# Designing a minibinder for a Mycoavidus tail fiber assembly protein

The surface this binder covers on the Mycoavidus tail fiber assembly protein runs from a patch of aromatic strands and loops near the N-terminus, past a tryptophan-bearing strand, to a helix mixing charged and nonpolar side chains.

Target sequence: MTFYYSKSEPGFYCVGIHGDNIPKDAVSITQEEHTALLNAQSKGKWIQSNENGYPVAVDPPPLTPEEWADINLRCRQARLSQAALKVAPLQDAVDLNIATDDEKQLLKEWKLYRVALNRIEQHSSLSAEIEWPKPPDEN

The binder is a helical miniprotein of 69 residues.

Starting sequence: MKFSEEDLEYFKELARQYVIGEISKDEAIEKLREVAESKNVSEEYIIQVFLSSLPAAYQLPEYRISIHQ

Backbone model:
Amino acid sequence: MTFYYSKSEPGFYCVGIHGDNIPKDAVSITQEEHTALLNAQSKGKWIQSNENGYPVAVDPPPLTPEEWADINLRCRQARLSQAALKVAPLQDAVDLNIATDDEKQLLKEWKLYRVALNRIEQHSSLSAEIEWPKPPDEN
Amino acid sequence: MKFSEEDLEYFKELARQYVIGEISKDEAIEKLREVAESKNVSEEYIIQVFLSSLPAAYQLPEYRISIHQ
Repeated sequence: MTFYYSKSEPGFYCVGIHGDNIPKDAVSITQEEHTALLNAQSKGKWIQSNENGYPVAVDPPPLTPEEWADINLRCRQARLSQAALKVAPLQDAVDLNIATDDEKQLLKEWKLYRVALNRIEQHSSLSAEIEWPKPPDEN
Repeated sequence: MKFSEEDLEYFKELARQYVIGEISKDEAIEKLREVAESKNVSEEYIIQVFLSSLPAAYQLPEYRISIHQ
């Protein structure tokens, strides 16, 4: 099966699939080249055109501020959700007057972690990589 | 064989769902088998068609976001 790569409409094409819809700028590649590029992509490389319009595997670009914002929002929410799961039984033990001293200390540590998460914007940009607070159970 | 524009968009959407984890590998293969049966083509041929859609899917912001923890 003969494959093509297009710069103008990025992707691989072949006659059997795309027929006359293969972009006019597409260049032909061998099956071996196609396989090697797919393998590189599976390992995290991006495929893009070189100066002659042929596909090469390159390192992915840095995450954009918009991508960081989405990642950091998801990360904070996941960390807050896990912290809530850790706090709930410790808080119950304290409320029922059956908490051990260790449980009281751990509750305080989890609550401090949640405060740090909720204040992350005071010291970090959500549009960039964040160094997250460490949860109390991470040694 | 030529696929319709609708078929090609289906392969792109399936690739997106697969790379971001909305469907498993087994679910993707099952959907591809359905297409192979419907179009009376080999499963191997349809899988190769699907693989041609993966490069664009791996560059989607949705994918890049999904692989961060």

Every structure and every effect on binding here is computed, and none is measured. Each round mutates the parent sequence, meaning the best design so far, and is compared with it. Mutations always refer to the binder.

## Helices 3 and 4 of the binder

Round 1. Should S52->G/P61->I be kept for affinity maturation?

Result: No; the pair is predicted to undermine binding. The binder's S52, in helix 3, grazes target F3, F12, I17 and H34, while its P61, in helix 4, brushes target E67. The variant cannot be placed reliably on the target. Glycine may destabilize the helix, but either mutation could be responsible.

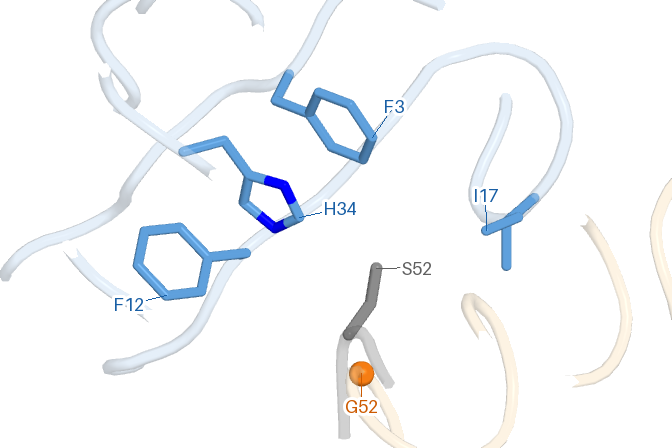
S52->G overlaid on the parent's pose near target F3, F12, I17 and H34, with the old side chain gray, the new one orange and target residues blue. Dashes in these pictures mark polar contacts in a single prediction; the description keeps to bonds found in a majority of the models.

Round 2. Is Y45->M/Q59->L harmful or helpful to the complex?

Result: Harmful, in the prediction. In helix 3, the binder's Y45 touches target M1 and hydrogen-bonds to the G16 backbone; its Q59 rests on target W46 and bonds to the I47 backbone. Neither replacement can make equivalent hydrogen bonds, and no dependable binding arrangement emerges.

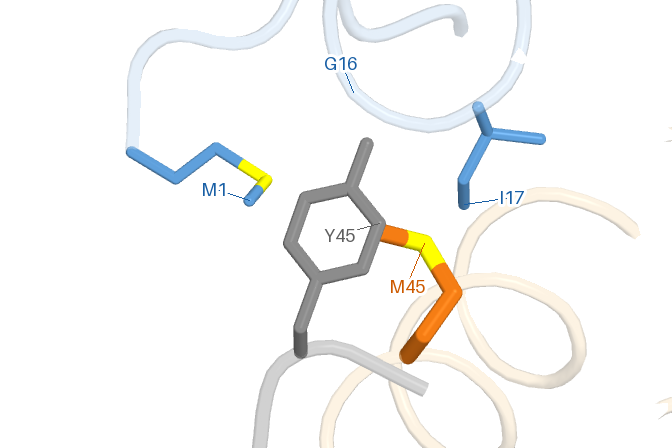
Y45->M beside target M1, G16 and I17.

Round 3. Is P55->S/R64->I a gain-of-affinity change?

Result: No, it reduces predicted affinity. The binder's P55, in helix 3, lies against target F12 and Q41. Its R64, in helix 4, contacts target W46 and L63, hydrogen-bonds to the target's P61 backbone and forms a salt bridge with E67. With both replaced, the binder's position becomes uncertain, and the blame cannot be divided.

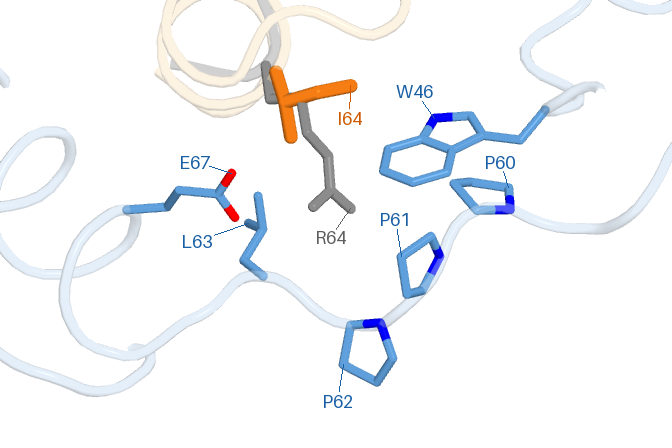
R64->I overlaid on the parent's pose near target W46, P61, L63 and E67.

Round 4. What's the effect of V49->A/S52->L on binding?

Result: Strongly positive, as modelled. Binder position 49, in helix 3, touches target I17 before and after. At 52, leucine settles against target F3, C14, I17 and H18, probably burying a largely nonpolar patch that serine hardly reaches. Binder Q59 also gains a hydrogen bond to target Q41, though binder P55 and Y58 lose their packing there. Both mutations enter the parent sequence.

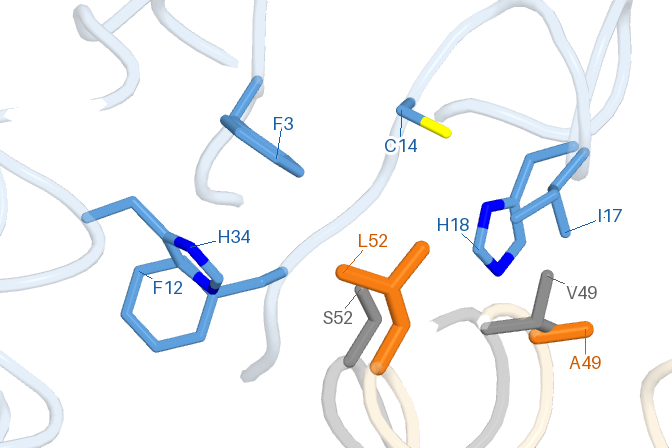
S52->L and V49->A with target F3, F12, C14, I17, H18 and H34.

## The flanks of the interface

Round 5. Should L8->F/Y58->F be carried forward?

Result: Optional; predicted binding seems unaffected. In helix 1, binder position 8 keeps target H18 and trades N21 for I17. In helix 3, binder F58 leans on target L38 and Q41, where tyrosine only skims Q41. The added packing brings no net advantage, so the parent sequence stays.

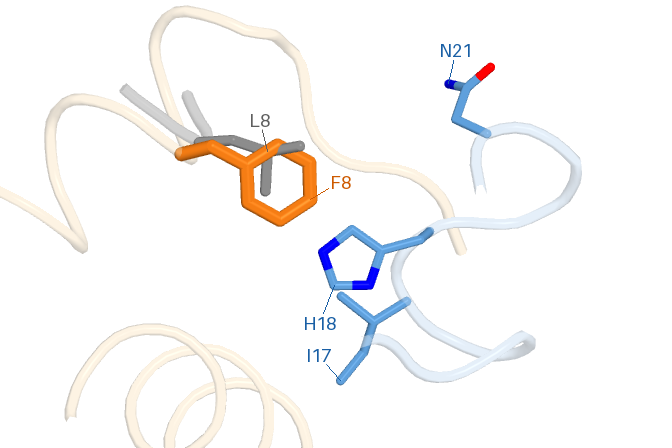
L8->F beside target I17, H18 and N21.

Round 6. Does M1->G/I65->L harm or help the complex?

Result: It harms the modelled complex. The binder's first residue has only glancing contacts in either form. Its I65, in helix 4, nestles among target E67, D70, I71 and R74, whereas leucine keeps just D70 and I71. Isoleucine's shape may fit better, although neither mutation is tested alone.

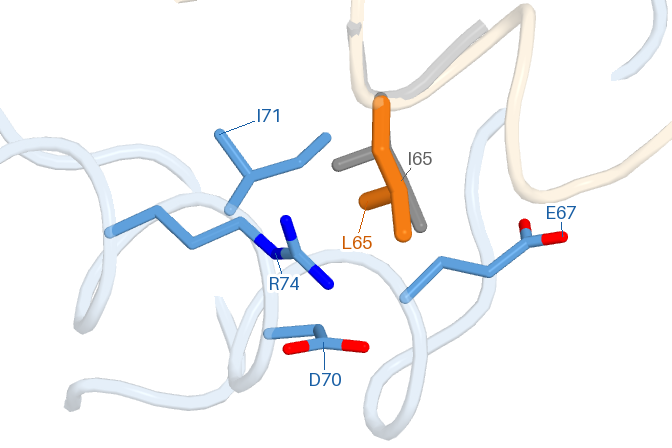
I65->L against target E67, D70, I71 and R74.

Round 7. Is H68->E a gain-of-affinity substitution?

Result: No, computed affinity falls. In the binder's tail, H68 lies against target L63, W68 and I71; glutamate retains only L63. A charged carboxylate is probably a poorer partner than a ring for this hydrophobic surface.

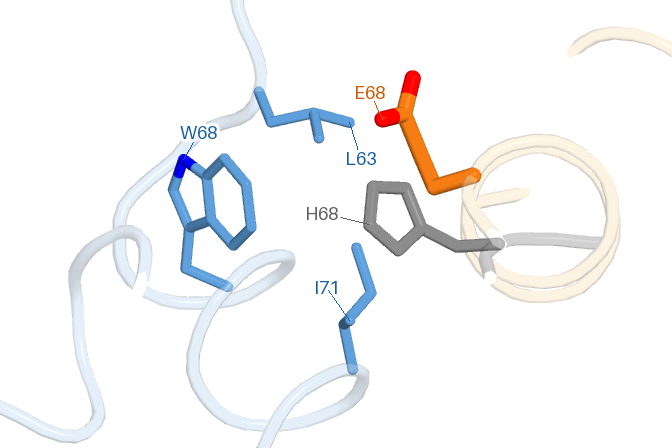
H68->E near target L63, W68 and I71.

## Around the target's N-terminal patch

Round 8. How does Y45->D affect predicted binding?

Result: Positive. The binder's tyrosine touches target I17 and hydrogen-bonds to the G16 backbone, while aspartate keeps only the I17 contact. The ring and its bond therefore seem dispensable, though the contacts do not explain the gain. D45 joins A49 and L52 in the parent sequence.

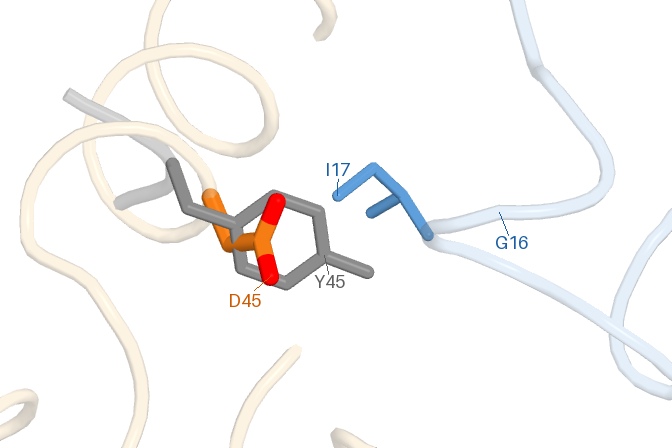
Y45->D beside target G16 and I17.

Round 9. Should L52->R/A56->F go into the maturing design?

Result: No; it is expected to undermine binding severely. Binder L52 sits among target F3, F12, C14, I17 and H18, and binder A56, a helical turn away, just reaches target P10 and G11. The variant has no trustworthy placement. Burying a charge, crowding the target with a bulky ring, or both could be the cause.

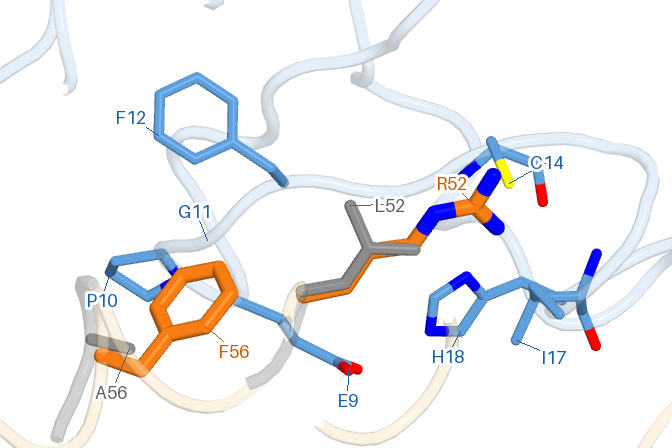
L52->R and A56->F overlaid on the parent's pose near target P10, G11, F12, C14, I17 and H18.

Round 10. Is K12->V harmful or helpful to the complex?

Result: Harmful, by prediction. The binder's K12, in helix 1, lightly touches target E9 and Y13, and valine makes no lasting contact. Such faint contacts explain little, but lysine may offer long-range attraction to E9, and valine generally suits helices less well.

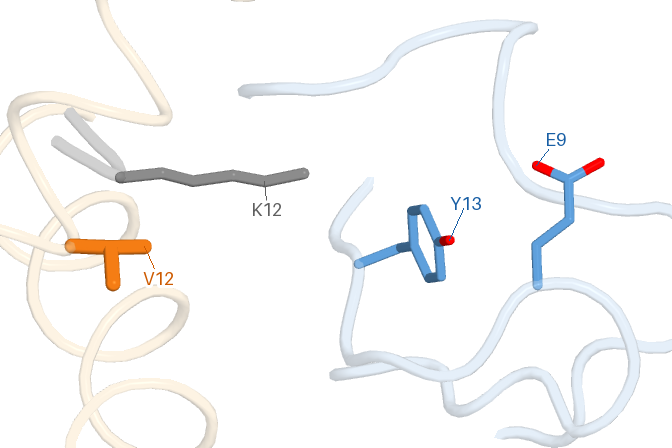
K12->V near target E9 and Y13.

Round 11. Does L52->S raise affinity?

Result: No, predicted affinity drops sharply. Serine hydrogen-bonds to the target's F12 backbone but gives up leucine's packing against F3, F12, C14, I17 and H18. Binder P55 and Q59 also lose their hydrogen bonds to target Q41. Because binder A49 stays in place, this reversal isolates the leucine and suggests that it drives much of the gain in round 4.

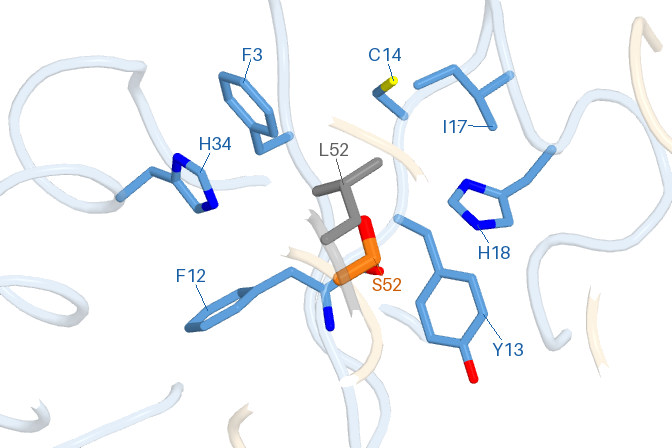
L52->S among target F3, F12, C14, I17 and H18.

## The central contacts and the binder's N-terminus

Round 12. What's the effect of P55->T on binding?

Result: Negative, as computed. The binder's proline rests on target F12 and L38, with a backbone hydrogen bond to Q41. Threonine keeps F12 and that bond, adds packing and a side-chain bond to Q41, but loses L38. The nonpolar fit seems worth more than the added polar contact.

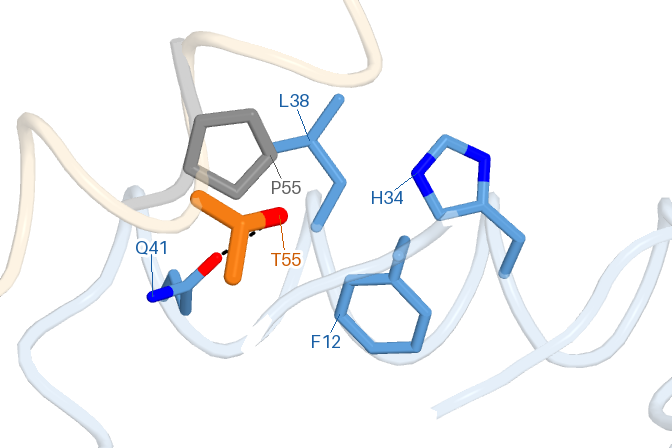
P55->T with target F12, H34, L38 and Q41.

Round 13. Should Q59->T be adopted?

Result: No; it is predicted to weaken binding greatly. Binder Q59 lies against target W46 while hydrogen-bonding to both Q41 and the I47 backbone. Threonine still touches W46 but makes neither bond, presumably because it is too short to bridge them.

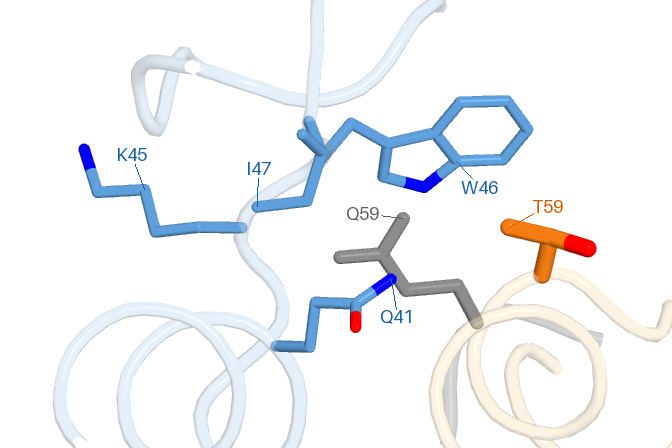
Q59->T near target Q41, K45, W46 and I47.

Round 14. Is K2->H harmful or helpful to the complex?

Result: Neither; the prediction is roughly neutral. In the binder's opening loop, lysine grazes target G16, while histidine rests on G19. Binder F3 also gains a backbone-to-backbone hydrogen bond with target I17. These peripheral additions apparently count for little, and the parent sequence keeps K2.

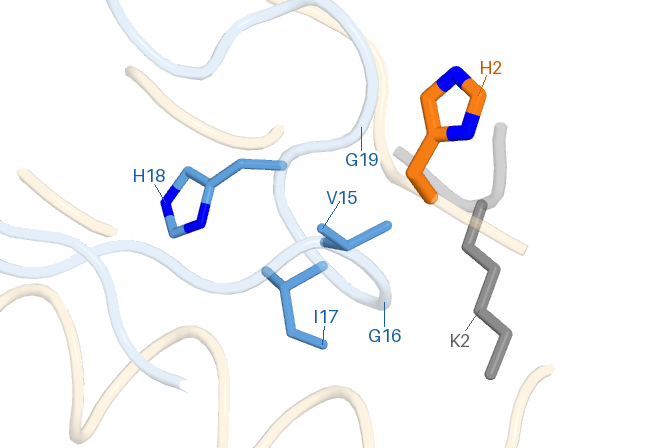
K2->H beside target G16, I17, H18 and G19.

Round 15. Is P55->H/Q59->E a gain-of-affinity pair?

Result: No, modelled affinity is far lower. Binder H55 spreads across target P10, G11, F12, Q41 and I47 but leaves L38. Binder E59 loses target W46 and glutamine's hydrogen bonds, scarcely reaching Q41. Glutamate lacks the amide's hydrogen-bond donor, a plausible cause, though histidine may contribute too.

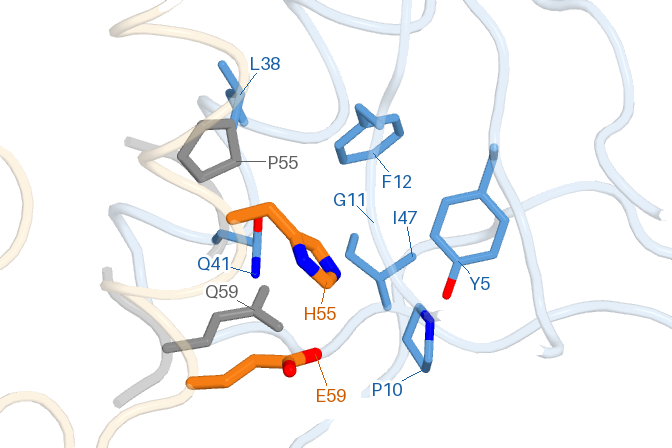
P55->H and Q59->E with target P10, G11, F12, L38, Q41 and I47.

## From the center to the target's charged helix

Round 16. What does P55->Q/I65->V do to binding?

Result: The predicted effect is strongly negative. Binder Q55 keeps target F12 and the backbone bond to Q41, but swaps L38 for G11. Binder V65 retains all of isoleucine's partners, with less bulk. Losing the proline fits the pattern of round 12, but a cost from valine cannot be excluded.

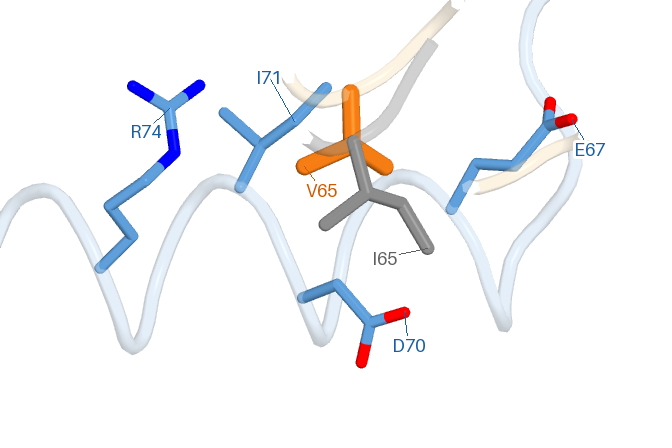
I65->V against target E67, D70, I71 and R74.

Round 17. Should Y58->E/Q59->F be kept?

Result: No; computed binding suffers badly. Binder Y58 only brushes target Q41, whereas binder Q59 engages Q41, W46 and I47. No reliable bound structure is found for the variant. Phenylalanine cannot supply glutamine's hydrogen bonds, although the new charge next door may also matter.

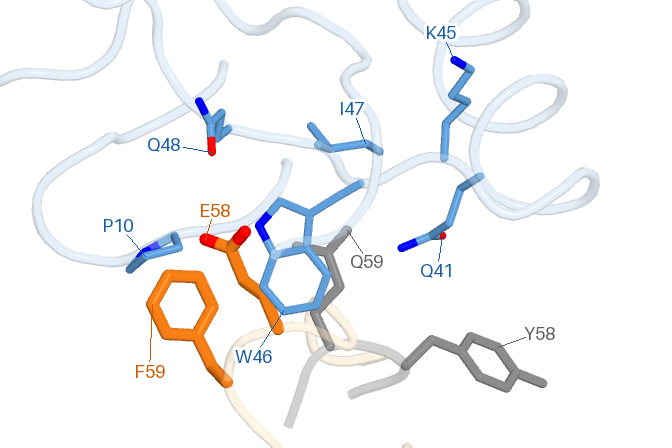
Q59->F and Y58->E overlaid on the parent's pose near target P10, Q41, W46 and I47.

Round 18. Is R64->I alone harmful or helpful to the complex?

Result: Very harmful, in the prediction. Isoleucine keeps the contact with target W46 but loses L63, the hydrogen bond to the target's P61 backbone and the salt bridge with E67. Arginine's long stem and charged tip appear to suit this mixed surface far better than a short hydrophobic group.

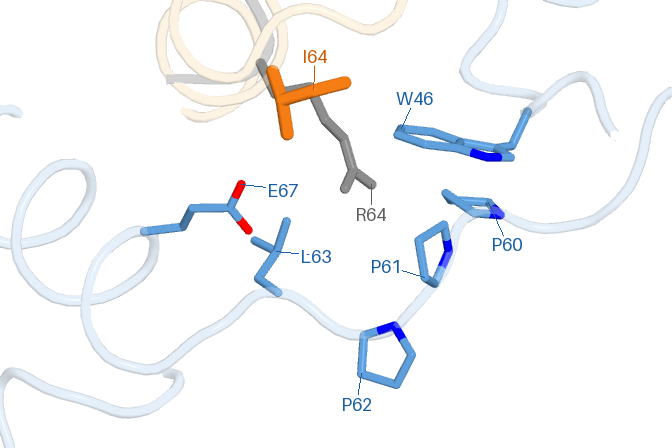
R64->I with target W46, P61, L63 and E67.

## The whole interface

The best design is the one from round 8. It carries Y45->D/V49->A/S52->L and is predicted to bind far better than the start.

Final sequence: MKFSEEDLEYFKELARQYVIGEISKDEAIEKLREVAESKNVSEEDIIQAFLLSLPAAYQLPEYRISIHQ

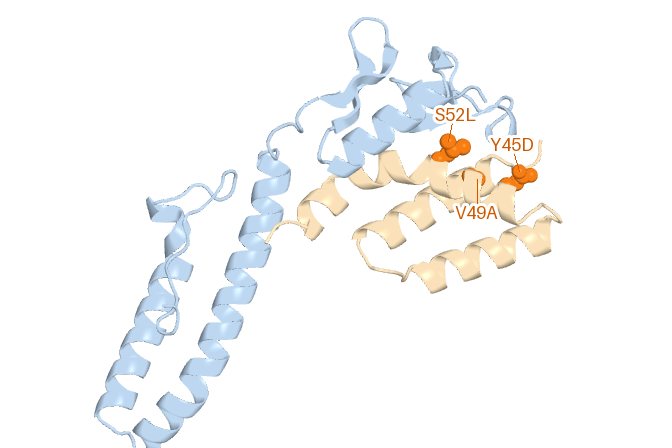
The final complex, with the target pale blue, the binder pale orange and side chains that differ from the start as orange spheres.

What does this target want from a binder? The predictions favor three anchors: a hydrophobic leucine at 52 for the patch around target F3, F12 and I17; a glutamine at 59 whose amide links target Q41 to the I47 backbone; and an arginine at 64 that lies along target W46 and pairs with E67. Each single mutation tried at these positions carries a large predicted cost.

In support, they favor proline at 55 against target F12 and L38, histidine at 68 against target W68 and I71, lysine at 12, and probably isoleucine at 65. Aspartate does better than tyrosine at 45, while alanine at 49 is never tested alone. Binder positions 2, 8 and 58 tolerate the mild changes of rounds 5 and 14.

The predictions argue against small polar or charged residues on the hydrophobic patches, and against shortening the side chains at 59 and 64 or removing their hydrogen-bond donors. They give little reward for simply adding contacts at the rim.